A single arginine, held by both chains of the antibody, is the residue to watch in this site. It belongs to an acylphosphatase from the Terrabacteria group, and the binder is an antibody Fv whose heavy and light chains are called HC and LC here. Residues are numbered sequentially along each chain, and any residue without an HC or LC label is the target's.

Target sequence: MEAVHLLVSGTVQGVGYRAACRRAAESAGATGWVRNLDDGRVEAVVAGSREAVEAMVVWCHEGPRAAVVDRVEAAPLDAPPPGLADRFEVR

Starting design: VH: QVQLQQSGAELMNPGASVKISCKSTGYTSPDYLIEWVKQRPGHGLEWMGEIDLEERKPNHNEKFKGKAIFTADASSNTAYMELSSLTSEDSAVYYCAREDDDIGSGLAYWGQGTLVTVSA VL: DVLMTQTPLSLPVSLGDQASISCRSSQTLVDAIGNNLLEWYLQKPGQSPKLLIYKASNRASGVPDRVSGSGSGTDFTLKISRVEAEDLGVYYCFQDKKVPLTFGGGTKLEIK

This is the structural model for those sequences.
Amino acid sequence: MEAVHLLVSGTVQGVGYRAACRRAAESAGATGWVRNLDDGRVEAVVAGSREAVEAMVVWCHEGPRAAVVDRVEAAPLDAPPPGLADRFEVR
Amino acid sequence: QVQLQQSGAELMNPGASVKISCKSTGYTSPDYLIEWVKQRPGHGLEWMGEIDLEERKPNHNEKFKGKAIFTADASSNTAYMELSSLTSEDSAVYYCAREDDDIGSGLAYWGQGTLVTVSA
Amino acid sequence: DVLMTQTPLSLPVSLGDQASISCRSSQTLVDAIGNNLLEWYLQKPGQSPKLLIYKASNRASGVPDRVSGSGSGTDFTLKISRVEAEDLGVYYCFQDKKVPLTFGGGTKLEIK
């Protein structure tokens, strides 16, 4: 399966981004995690089918209703990181 | 067994301010919004805004900017809404609500409502 | 703002009837991954609203099979296959895709 590392910049913290990301990932059939970084960005790892990963990258550019996403930096991973939970996690 | 418990009914004079609380119990998830909803008699439901309980960052319906202030105390899992410069238009039941961790989308949990009555 | 238009405003029924309530949004409610961000709530007199349907068609916990949601994009329907007394009250559709979040005007389901 595929995996991607994402860094999301903009007005993306305090707008429910992590919870919305988890719901989007569950709906798309993706696993991984999302967290807030101290610098104001949101960081995520998304793993799943090619279609699920691609959908989640598109979703991250949109974000939840109150977000203003300025940039999404997507870096493909060679393989899903070991130790991912069965469900997408909020950290 | 998530519950939202709101503060009790308030009878207020015009021009006063009131602060309504919404305490969450039975919740372990760190990142969900509390939504605030107004219901006037004879009117439907109206979304007022929301606050991220952990980061304490509000997002308002523009209609209620200047009328409502949303705050939160993460250590007590309590959200607050303060209404200022009360008029008869503010007489309503006010609800808090939030989503369920496992079901996802949708306001699965609602407080019992807080009646605010502003005397004419 | 996303305008939510419910019809009818009042729906008188006999117990056992089928009931159908329409909700139309002024903008698409489909998000980037294909979910319709539309919900249905029932409010009985003196009670808080109760979530019935989320993402247009998924029943919330404890909602009986006779209550169903359908539709996509801008046109949504709530159906009750055989109305029971516990189904009486005011039904609201609600969109949570775009700020401000907006409810429909409500549909009162009541006995003839």
């Amino acid at each position: 399966m595929e995996a991607v590392h994402l860094l999301v910049s903009g007005t993306v913290q305090g707008v429910g981004y992590r919870a919305a990301c988890r719901r989007a990932a569950e709906s798309a059939g993706a696993t991984g995690w999302v967290r807030n970084l101290d610098d104001g960005r949101v960081e995520a790892v998304v793993a799943g089918s090619r279609e699920a990963v691609e959908a989640m990258v598109v979703w991250c550019h949109e974000g939840p209703r109150a977000a203003v996403v300025d940039r999404v930096e997507a870096a493909p991973l060679d393989a899903p990181p070991p130790g991912l939970a069965d469900r997408f996690e909020v950290r | 067994q998530v519950q939202l418990q709101q503060s009790g009914a308030e009878l207020m004079n015009p021009g006063a301010s009131v602060k309504i609380s919404c305490k969450s119990t039975g919740y372990t998830s760190p990142d969900y919004l509390i939504e605030w909803v107004k219901q006037r008699p004879g009117h439907g439901l109206e979304w007022m805004g929301e606050i991220d309980l952990e980061e304490r960052k509000p997002n308002h319906n523009e209609k209620f900017k200047g009328k409502a202030i949303f705050t939160a105390d993460a250590s007590s899992n309590t959200a607050y809404m303060e209404l200022s410069s009360l008029t008869s238009e503010d007489s309503a039941v006010y609800y808090c609500a939030r989503e369920d961790d496992d079901i996802g989308s949708g306001l699965a949990y609602w407080g019992q409502g807080t009646l605010v009555t502003v005397s004419a | 703002d996303v305008l939510m238009t419910q019809t009818p405003l009042s729906l008188p029924v006999s117990l056992g009837d089928q009931a159908s309530i329409s909700c139309r949004s002024s903008q698409t409610l489909v998000d980037a991954i294909g979910n319709n961000l539309l919900e249905w709530y029932l409010q009985k007199p003196g009670q808080s609203p109760k979530l019935l349907i989320y993402k247009a068609s998924n029943r919330a916990s404890g909602v009986p099979d006779r209550v169903s949601g359908s539709g996509s994009g801008t046109d949504f329907t709530l159906k009750i296959s055989r109305v029971e007394a516990e189904d009486l009250g005011v039904y609201y559709c609600f969109q949570d895709k775009k700020v401000p979040l907006t409810f429909g005007g409500g549909t009162k389901l009541e006995i003839k």

The arginine is Arg65. In the starting design, HC Glu35 and HC Glu50 form salt bridges with it, while LC Val99 and LC Leu101 lie against its side chain. Around it, the heavy chain reaches the loop at Gln13 and Gly14 and the helix carrying Arg18, Arg22 and Arg23, and the light chain covers a second helix with Val58, Trp59 and Glu62. Nothing here is measured: the structures are modelled, and the effects on binding are predictions made by scoring those modelled interfaces. Whether any of these designs really binds is unknown. Each mutant is compared with the working design, the best one so far, and its mutations are kept only if it is predicted to bind better.

The opening mutant combines HC Asp102Pro in CDR-H3 with LC Val99Leu and LC Leu101Val in CDR-L3. HC Asp102 forms a salt bridge with Arg87, and the two light-chain residues both rest on Arg65. Tagged with these three mutations, the binder is now predicted to bind the target more readily. HC Pro102 has no steady contact, but LC Leu99 covers Ala66 as well as Arg65, and LC Val101 stays on Arg65. Nearby, LC Asp96 gains a salt bridge with Arg65, and HC Asp101 gains one with Arg22. The extra contact around Arg65 probably helps, though the three mutations cannot be separated. All three enter the working design.

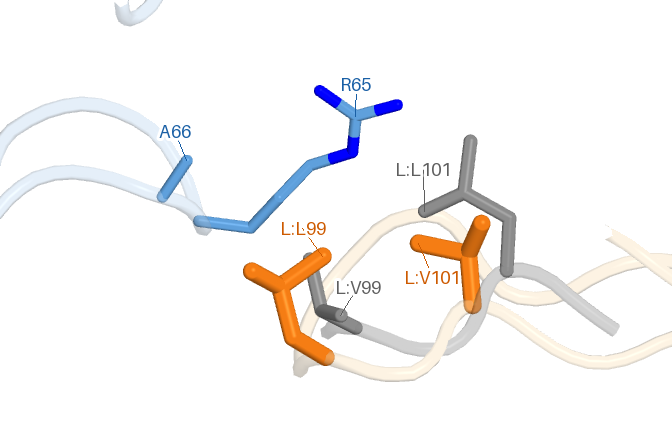
Close-up of LC Val99Leu and LC Leu101Val beside target residues Arg65 and Ala66, with old side chains in gray, new ones in orange and the target in blue. Here and below, any dashes link polar atoms that lie close in one sampled model; some don't hold up in repeat predictions, and the text doesn't count them.

The next mutation, HC Ser29Phe, stands alone. HC Ser29 sits in CDR-H1 and has no steady contact with the target. As for HC Ser29Phe, the binder is expected to end up binding about as well as before, so the serine stays. The phenylalanine does find a surface, resting on Ala19, and neighboring HC Pro30 moves against Val90. Alanine is small, so this added contact is perhaps too slight to matter.

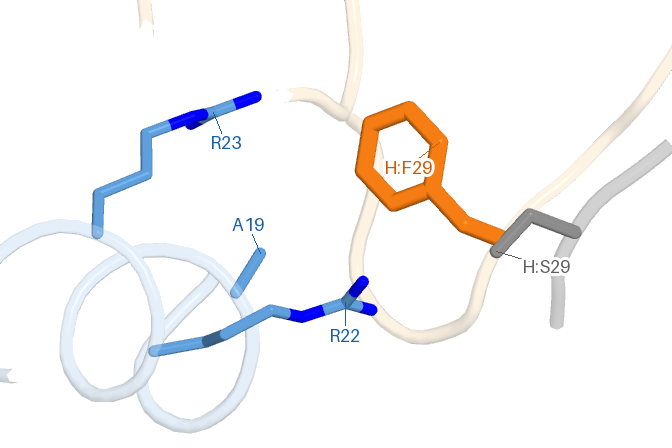
Close-up of HC Ser29Phe with target residues Ala19, Arg22 and Arg23.

A triple mutant follows: HC Asp52Leu and HC Lys57Ser in CDR-H2, with HC Gly104Glu in CDR-H3. HC Asp52 and HC Lys57 both lie on Gly14, HC Lys57 also hydrogen-bonds to the backbone of Gln13, and the backbone of HC Gly104 hydrogen-bonds to Arg23. Introducing the three together is predicted to leave the binder's affinity for the target unchanged, and none is kept. HC Leu52 and HC Ser57 still touch Gly14, while HC Glu104 makes no steady contact. Glycine has no side chain to recognize, which may be why such different residues can cover it.

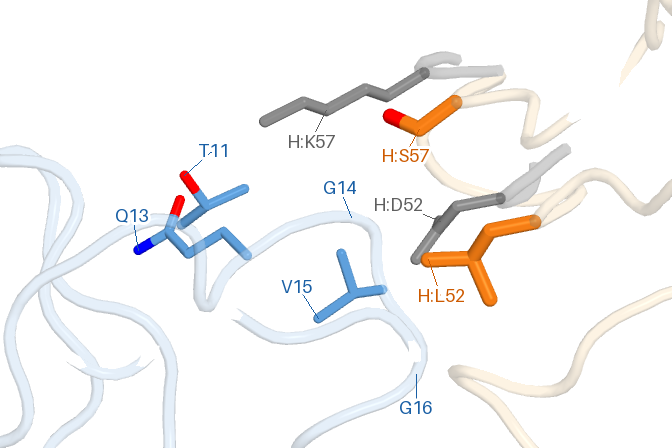
Close-up of HC Asp52Leu and HC Lys57Ser with target residues Thr11, Gln13, Gly14, Val15 and Gly16.

HC Ser105Lys is again a lone mutation, in CDR-H3. The serine only grazes Arg23. If the binder undergoes this change, its complex with the target is predicted to form far less readily, so HC Ser105 remains. The lysine has no steady contact, and LC Ala32 loses its hold on Val58. The likely reason is charge: a positive side chain is brought toward a helix that already presents Arg22 and Arg23.

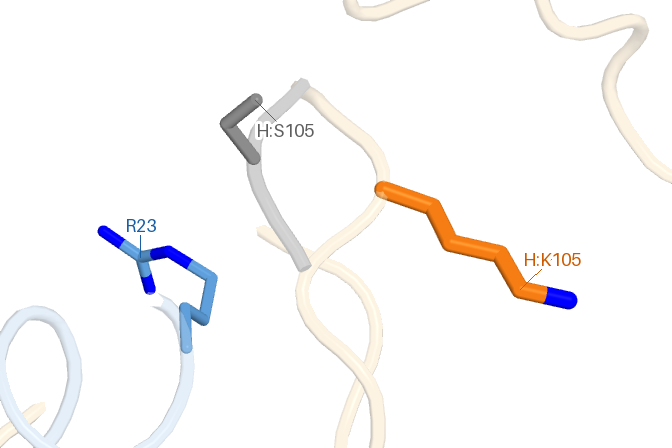
Close-up of HC Ser105Lys with target residue Arg23.

The following mutant pairs HC Leu107Asn, in CDR-H3, with LC Ala32Pro, in CDR-L1. HC Leu107 has no steady contact. LC Ala32 lies against Val58 and Glu62, and its backbone hydrogen-bonds to Glu62. Introduced into the working design, the pair is predicted to produce no net change in binding, and it is dropped. HC Asn107 remains out of contact, while LC Pro32 trades the hydrogen bond for added contact with Trp59. That gain and loss may simply offset each other.

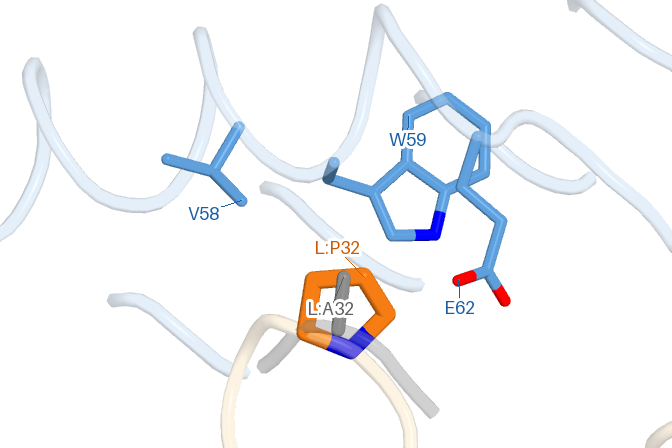
Close-up of LC Ala32Pro with target residues Val58, Trp59 and Glu62.

Now three heavy-chain mutations arrive together: Leu33Ile in CDR-H1, Glu50Ala in CDR-H2 and Gly104Leu in CDR-H3. HC Leu33 lightly touches Gly14, Val15, Gly16 and Arg65; HC Glu50 holds its salt bridge with Arg65; HC Gly104 has its backbone hydrogen bond to Arg23. Tagged with all three, the binder is now predicted to bind the target less readily, and the working design stands. HC Ile33 settles on Gly16, HC Ala50 is left with only a faint touch on Arg65, and HC Leu104 merely brushes Arg23. Losing a negative charge opposite Arg65 is a plausible cause, but the trio does not isolate it.

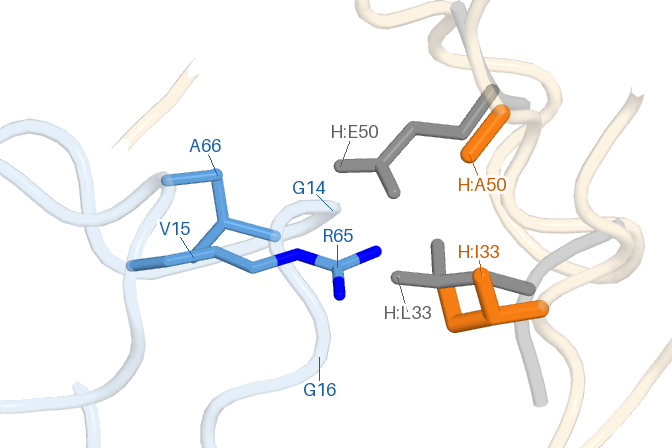
Close-up of HC Leu33Ile and HC Glu50Ala with target residues Gly14, Val15, Gly16, Arg65 and Ala66.

In CDR-L1, LC Ala32Val is paired with LC Ile33Leu. LC Ala32 has the contacts already described, and LC Ile33 nestles among Ala24, Ala55 and Trp59. With this pair, the binder is predicted to end up binding about as well as before, and neither mutation is carried forward. LC Val32 reaches Val58, Trp59 and Glu62 but gives up the backbone hydrogen bond, and LC Leu33 keeps all the contacts of the isoleucine. Leucine and isoleucine are similar in size and greasiness, which fits so small an effect.

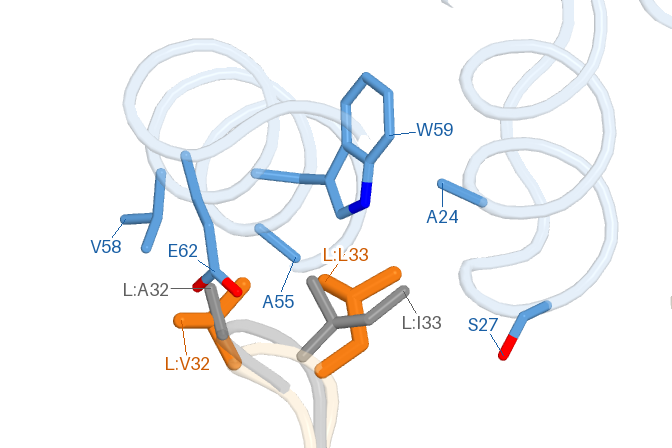
Close-up of LC Ile33Leu and LC Ala32Val with target residues Ala24, Ser27, Ala55, Val58, Trp59 and Glu62.

LC Ile33 changes again in the next mutant, this time as LC Ile33Phe, alongside HC Gly104Trp. The isoleucine fills the same pocket of Ala24, Ala55 and Trp59, and the glycine's backbone bonds to Arg23. Introducing the two aromatic residues is predicted to decrease the binder's affinity for the target greatly, so both are discarded. The model gives no trustworthy arrangement for this complex, so its new contacts cannot be read. Sheer bulk at one or both positions may be to blame.

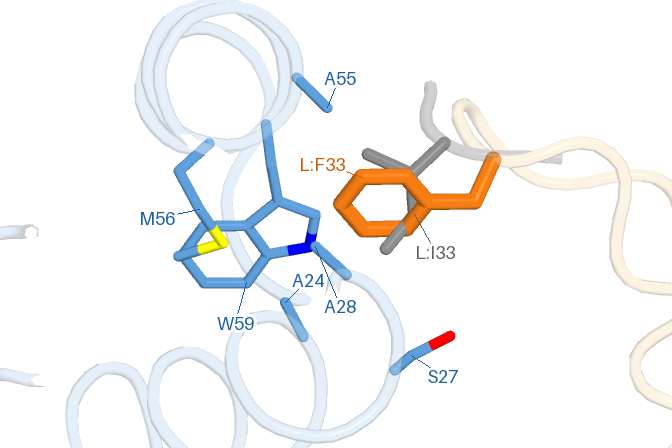
Close-up of LC Ile33Phe with target residues Ala24, Ser27, Ala28, Ala55, Met56 and Trp59.

Back in the heavy chain, Asp52Lys and Glu54Asp in CDR-H2 join Gly104Leu in CDR-H3. HC Asp52 covers Gly14, HC Glu54 forms a salt bridge with Arg18, and HC Gly104 bonds to Arg23 through its backbone. If the binder undergoes these changes, its complex is predicted to form far less readily, and none is kept. HC Lys52 places a positive charge near Arg18, the shorter HC Asp54 makes no steady contact, and HC Leu104 only skims Arg23. Repulsion at Arg18, together with the lost salt bridge, is the likely problem.

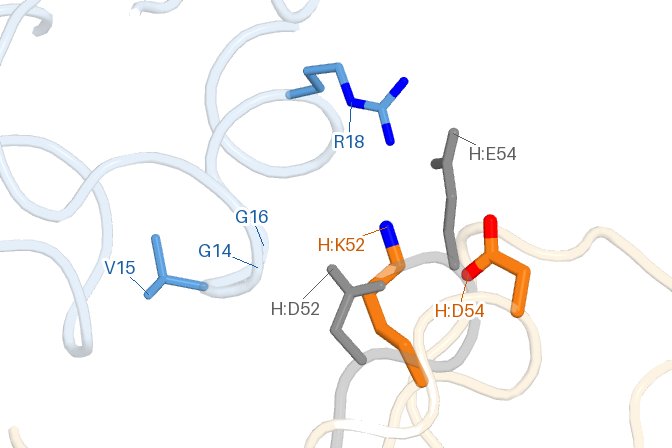
Close-up of HC Asp52Lys and HC Glu54Asp with target residues Gly14, Val15, Gly16 and Arg18.

The next three mutations are HC Glu50Tyr in CDR-H2, LC Ala32Leu in CDR-L1 and LC Asp96Tyr in CDR-L3. HC Glu50 and LC Asp96 both form salt bridges with Arg65, and LC Ala32 sits on Val58 and Glu62. Introduced into the working design, the set is predicted to produce a large loss in binding, and it is rejected. Again the modelled complex is too uncertain to supply new contacts. Two negative charges that face Arg65 are gone, which probably matters, though the share due to LC Leu32 is unknown.

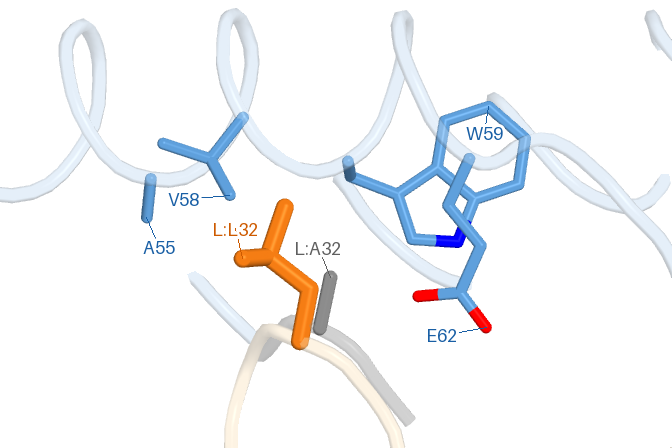
Close-up of LC Ala32Leu, laid onto the earlier design's pose, with target residues Ala55, Val58, Trp59 and Glu62.

HC Asp31Pro, in CDR-H1, comes with HC Asp52Tyr, in CDR-H2, and LC Lys98Leu, in CDR-L3. HC Asp31 lies along Arg18, HC Asp52 covers Gly14, and LC Lys98 scarcely meets Arg65. Carrying these three, the binder is now predicted to bind the target less readily, so the working design is unchanged. HC Tyr52 gains contacts with Val15 and Gly16 and a hydrogen bond to the backbone of Val15, but HC Pro31 has no steady contact and LC Leu98 still scarcely meets Arg65. Removing the acid beside Arg18 may outweigh what the tyrosine gains.

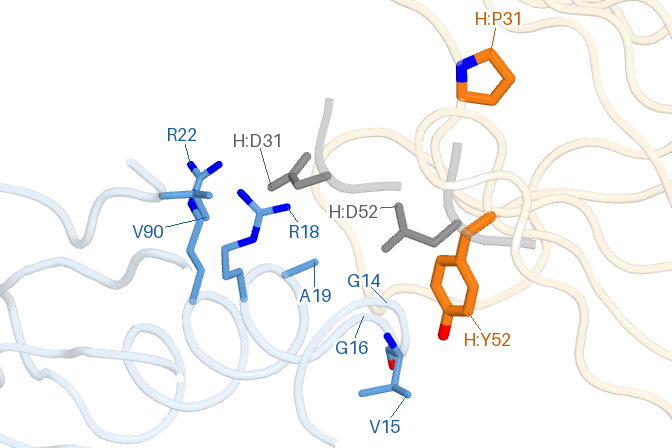
Close-up of HC Asp52Tyr and HC Asp31Pro with target residues Gly14, Val15, Gly16, Arg18, Ala19, Arg22 and Val90.

HC Glu55Gln, in CDR-H2, is tested by itself. The glutamate rests on Gly14 and hydrogen-bonds to Asn36. As for this mutation, the binder is predicted to end up binding better, and HC Gln55 joins the working design. The glutamine keeps its place on Gly14 but loses the bond to Asn36, so the contacts do not explain the gain. One possibility is that a neutral side chain costs less to bury here than a charged one.

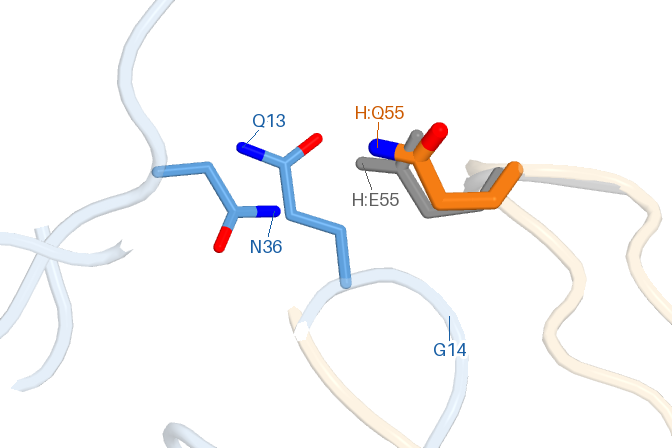
Close-up of HC Glu55Gln with target residues Gln13, Gly14 and Asn36.

HC Leu33Tyr, in CDR-H1, is now combined with LC Asp96Ser, in CDR-L3. HC Leu33 lies on Gly16, and LC Asp96 forms its salt bridge with Arg65. Introducing the pair is predicted to decrease the binder's affinity for the target sharply, and both originals stay. HC Tyr33 shifts to Val15, and LC Ser96 just reaches Arg65. Contacts from HC Asp31 to Arg18 and HC Asp52 to Gly14 disappear, as does a salt bridge between LC Lys97 and Glu62. Serine cannot replace the lost negative charge, although the bulky tyrosine may contribute too.

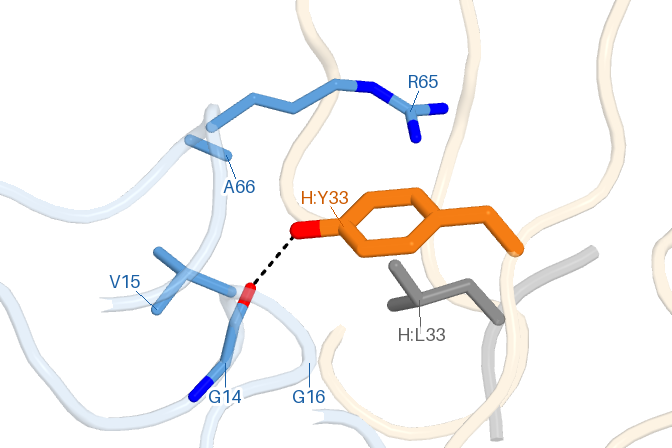
Close-up of HC Leu33Tyr with target residues Gly14, Val15, Gly16, Arg65 and Ala66.

LC Ala32Val returns, now with LC Lys97Arg in CDR-L3. LC Ala32 touches Val58 and Glu62 and bonds to Glu62 through its backbone, and LC Lys97 forms a salt bridge with Glu62. If the binder undergoes both changes, its complex with the target is predicted to form more readily, and both are kept. LC Val32 adds Trp59 to its contacts while losing the backbone bond, and LC Arg97 preserves the salt bridge. The larger greasy surface against Trp59 may help, but the pair does not show which mutation matters.

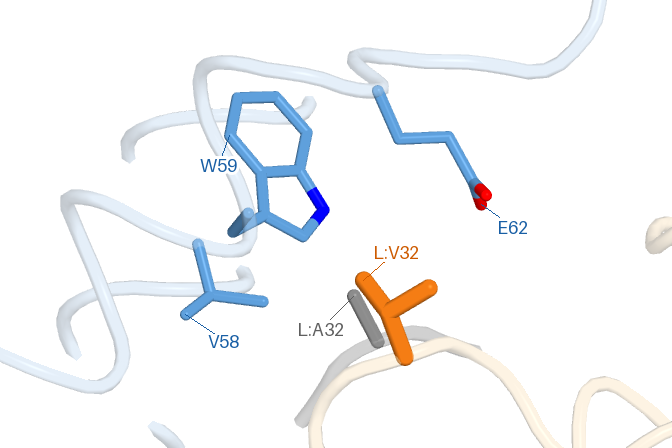
Close-up of LC Ala32Val with target residues Val58, Trp59 and Glu62.

Three more heavy-chain mutations are then made at once: Ser29Asp in CDR-H1, Asp52Val in CDR-H2 and Asp101Gly in CDR-H3. HC Ser29 has no steady contact, HC Asp52 covers Gly14, and HC Asp101 glances off Arg22. Introduced into the working design, they are predicted to produce a large loss in binding, and none is retained. HC Asp29 forms a new salt bridge with Arg22, and HC Val52 touches both Gly14 and Val15, yet HC Gly101 makes no steady contact and HC Leu33 slips off Gly16. The contacts gained and lost do not clearly account for so large a drop.

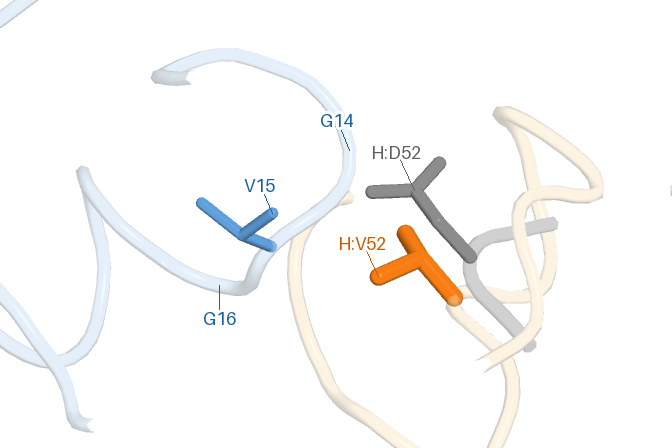
Close-up of HC Asp52Val with target residues Gly14, Val15 and Gly16.

The overall best is therefore the working design with HC Asp102Pro, HC Glu55Gln, LC Val99Leu, LC Leu101Val, LC Ala32Val and LC Lys97Arg. It is predicted to bind far better than the starting design.

Best design: VH: QVQLQQSGAELMNPGASVKISCKSTGYTSPDYLIEWVKQRPGHGLEWMGEIDLEQRKPNHNEKFKGKAIFTADASSNTAYMELSSLTSEDSAVYYCAREDDPIGSGLAYWGQGTLVTVSA VL: DVLMTQTPLSLPVSLGDQASISCRSSQTLVDVIGNNLLEWYLQKPGQSPKLLIYKASNRASGVPDRVSGSGSGTDFTLKISRVEAEDLGVYYCFQDRKLPVTFGGGTKLEIK

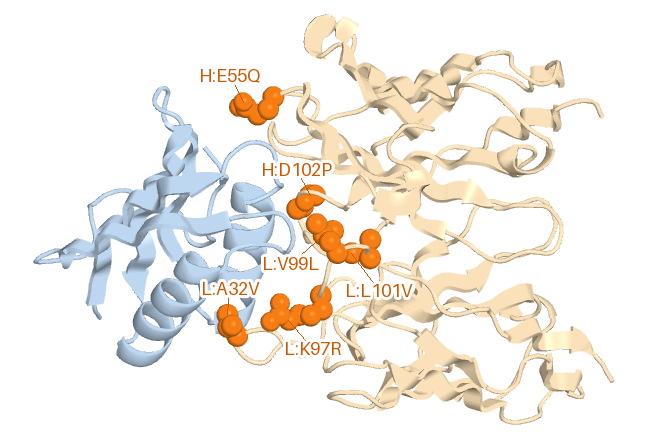
The whole modelled complex, with the target in pale blue, the binder in pale orange and the side chains that differ from the start as orange spheres.

What the predictions favor, then, is a binder that answers this target's positive charge. Arg65 is met by acids at HC35, HC50 and LC96, with greasy side chains at LC99 and LC101 lying against it; every mutant that loses the acid at HC50 or LC96 is predicted to do worse, though always in company with other changes. Along the arginine helix, acids at HC31 and HC54 suit Arg18 and HC Glu99 pairs with Arg23, while a lysine at HC105 is clearly disfavored, the one strong loss traced to a single mutation. Acids are not welcome everywhere, however: beside Gly14, HC55 does better as neutral glutamine.

On the light-chain side, LC33 wants a mid-sized greasy residue, isoleucine or leucine, and phenylalanine there appears only in a poor combination. LC32 accepts alanine, proline or valine, with valine present in the best design, and a basic residue at LC97 suits Glu62. HC52 is harder to read: leucine is tolerated in one combination, while lysine, tyrosine and valine appear only in weaker ones. The things to avoid are added positive charge near the arginines, lost acids opposite Arg65, and probably large side chains forced into positions that smaller ones already fill.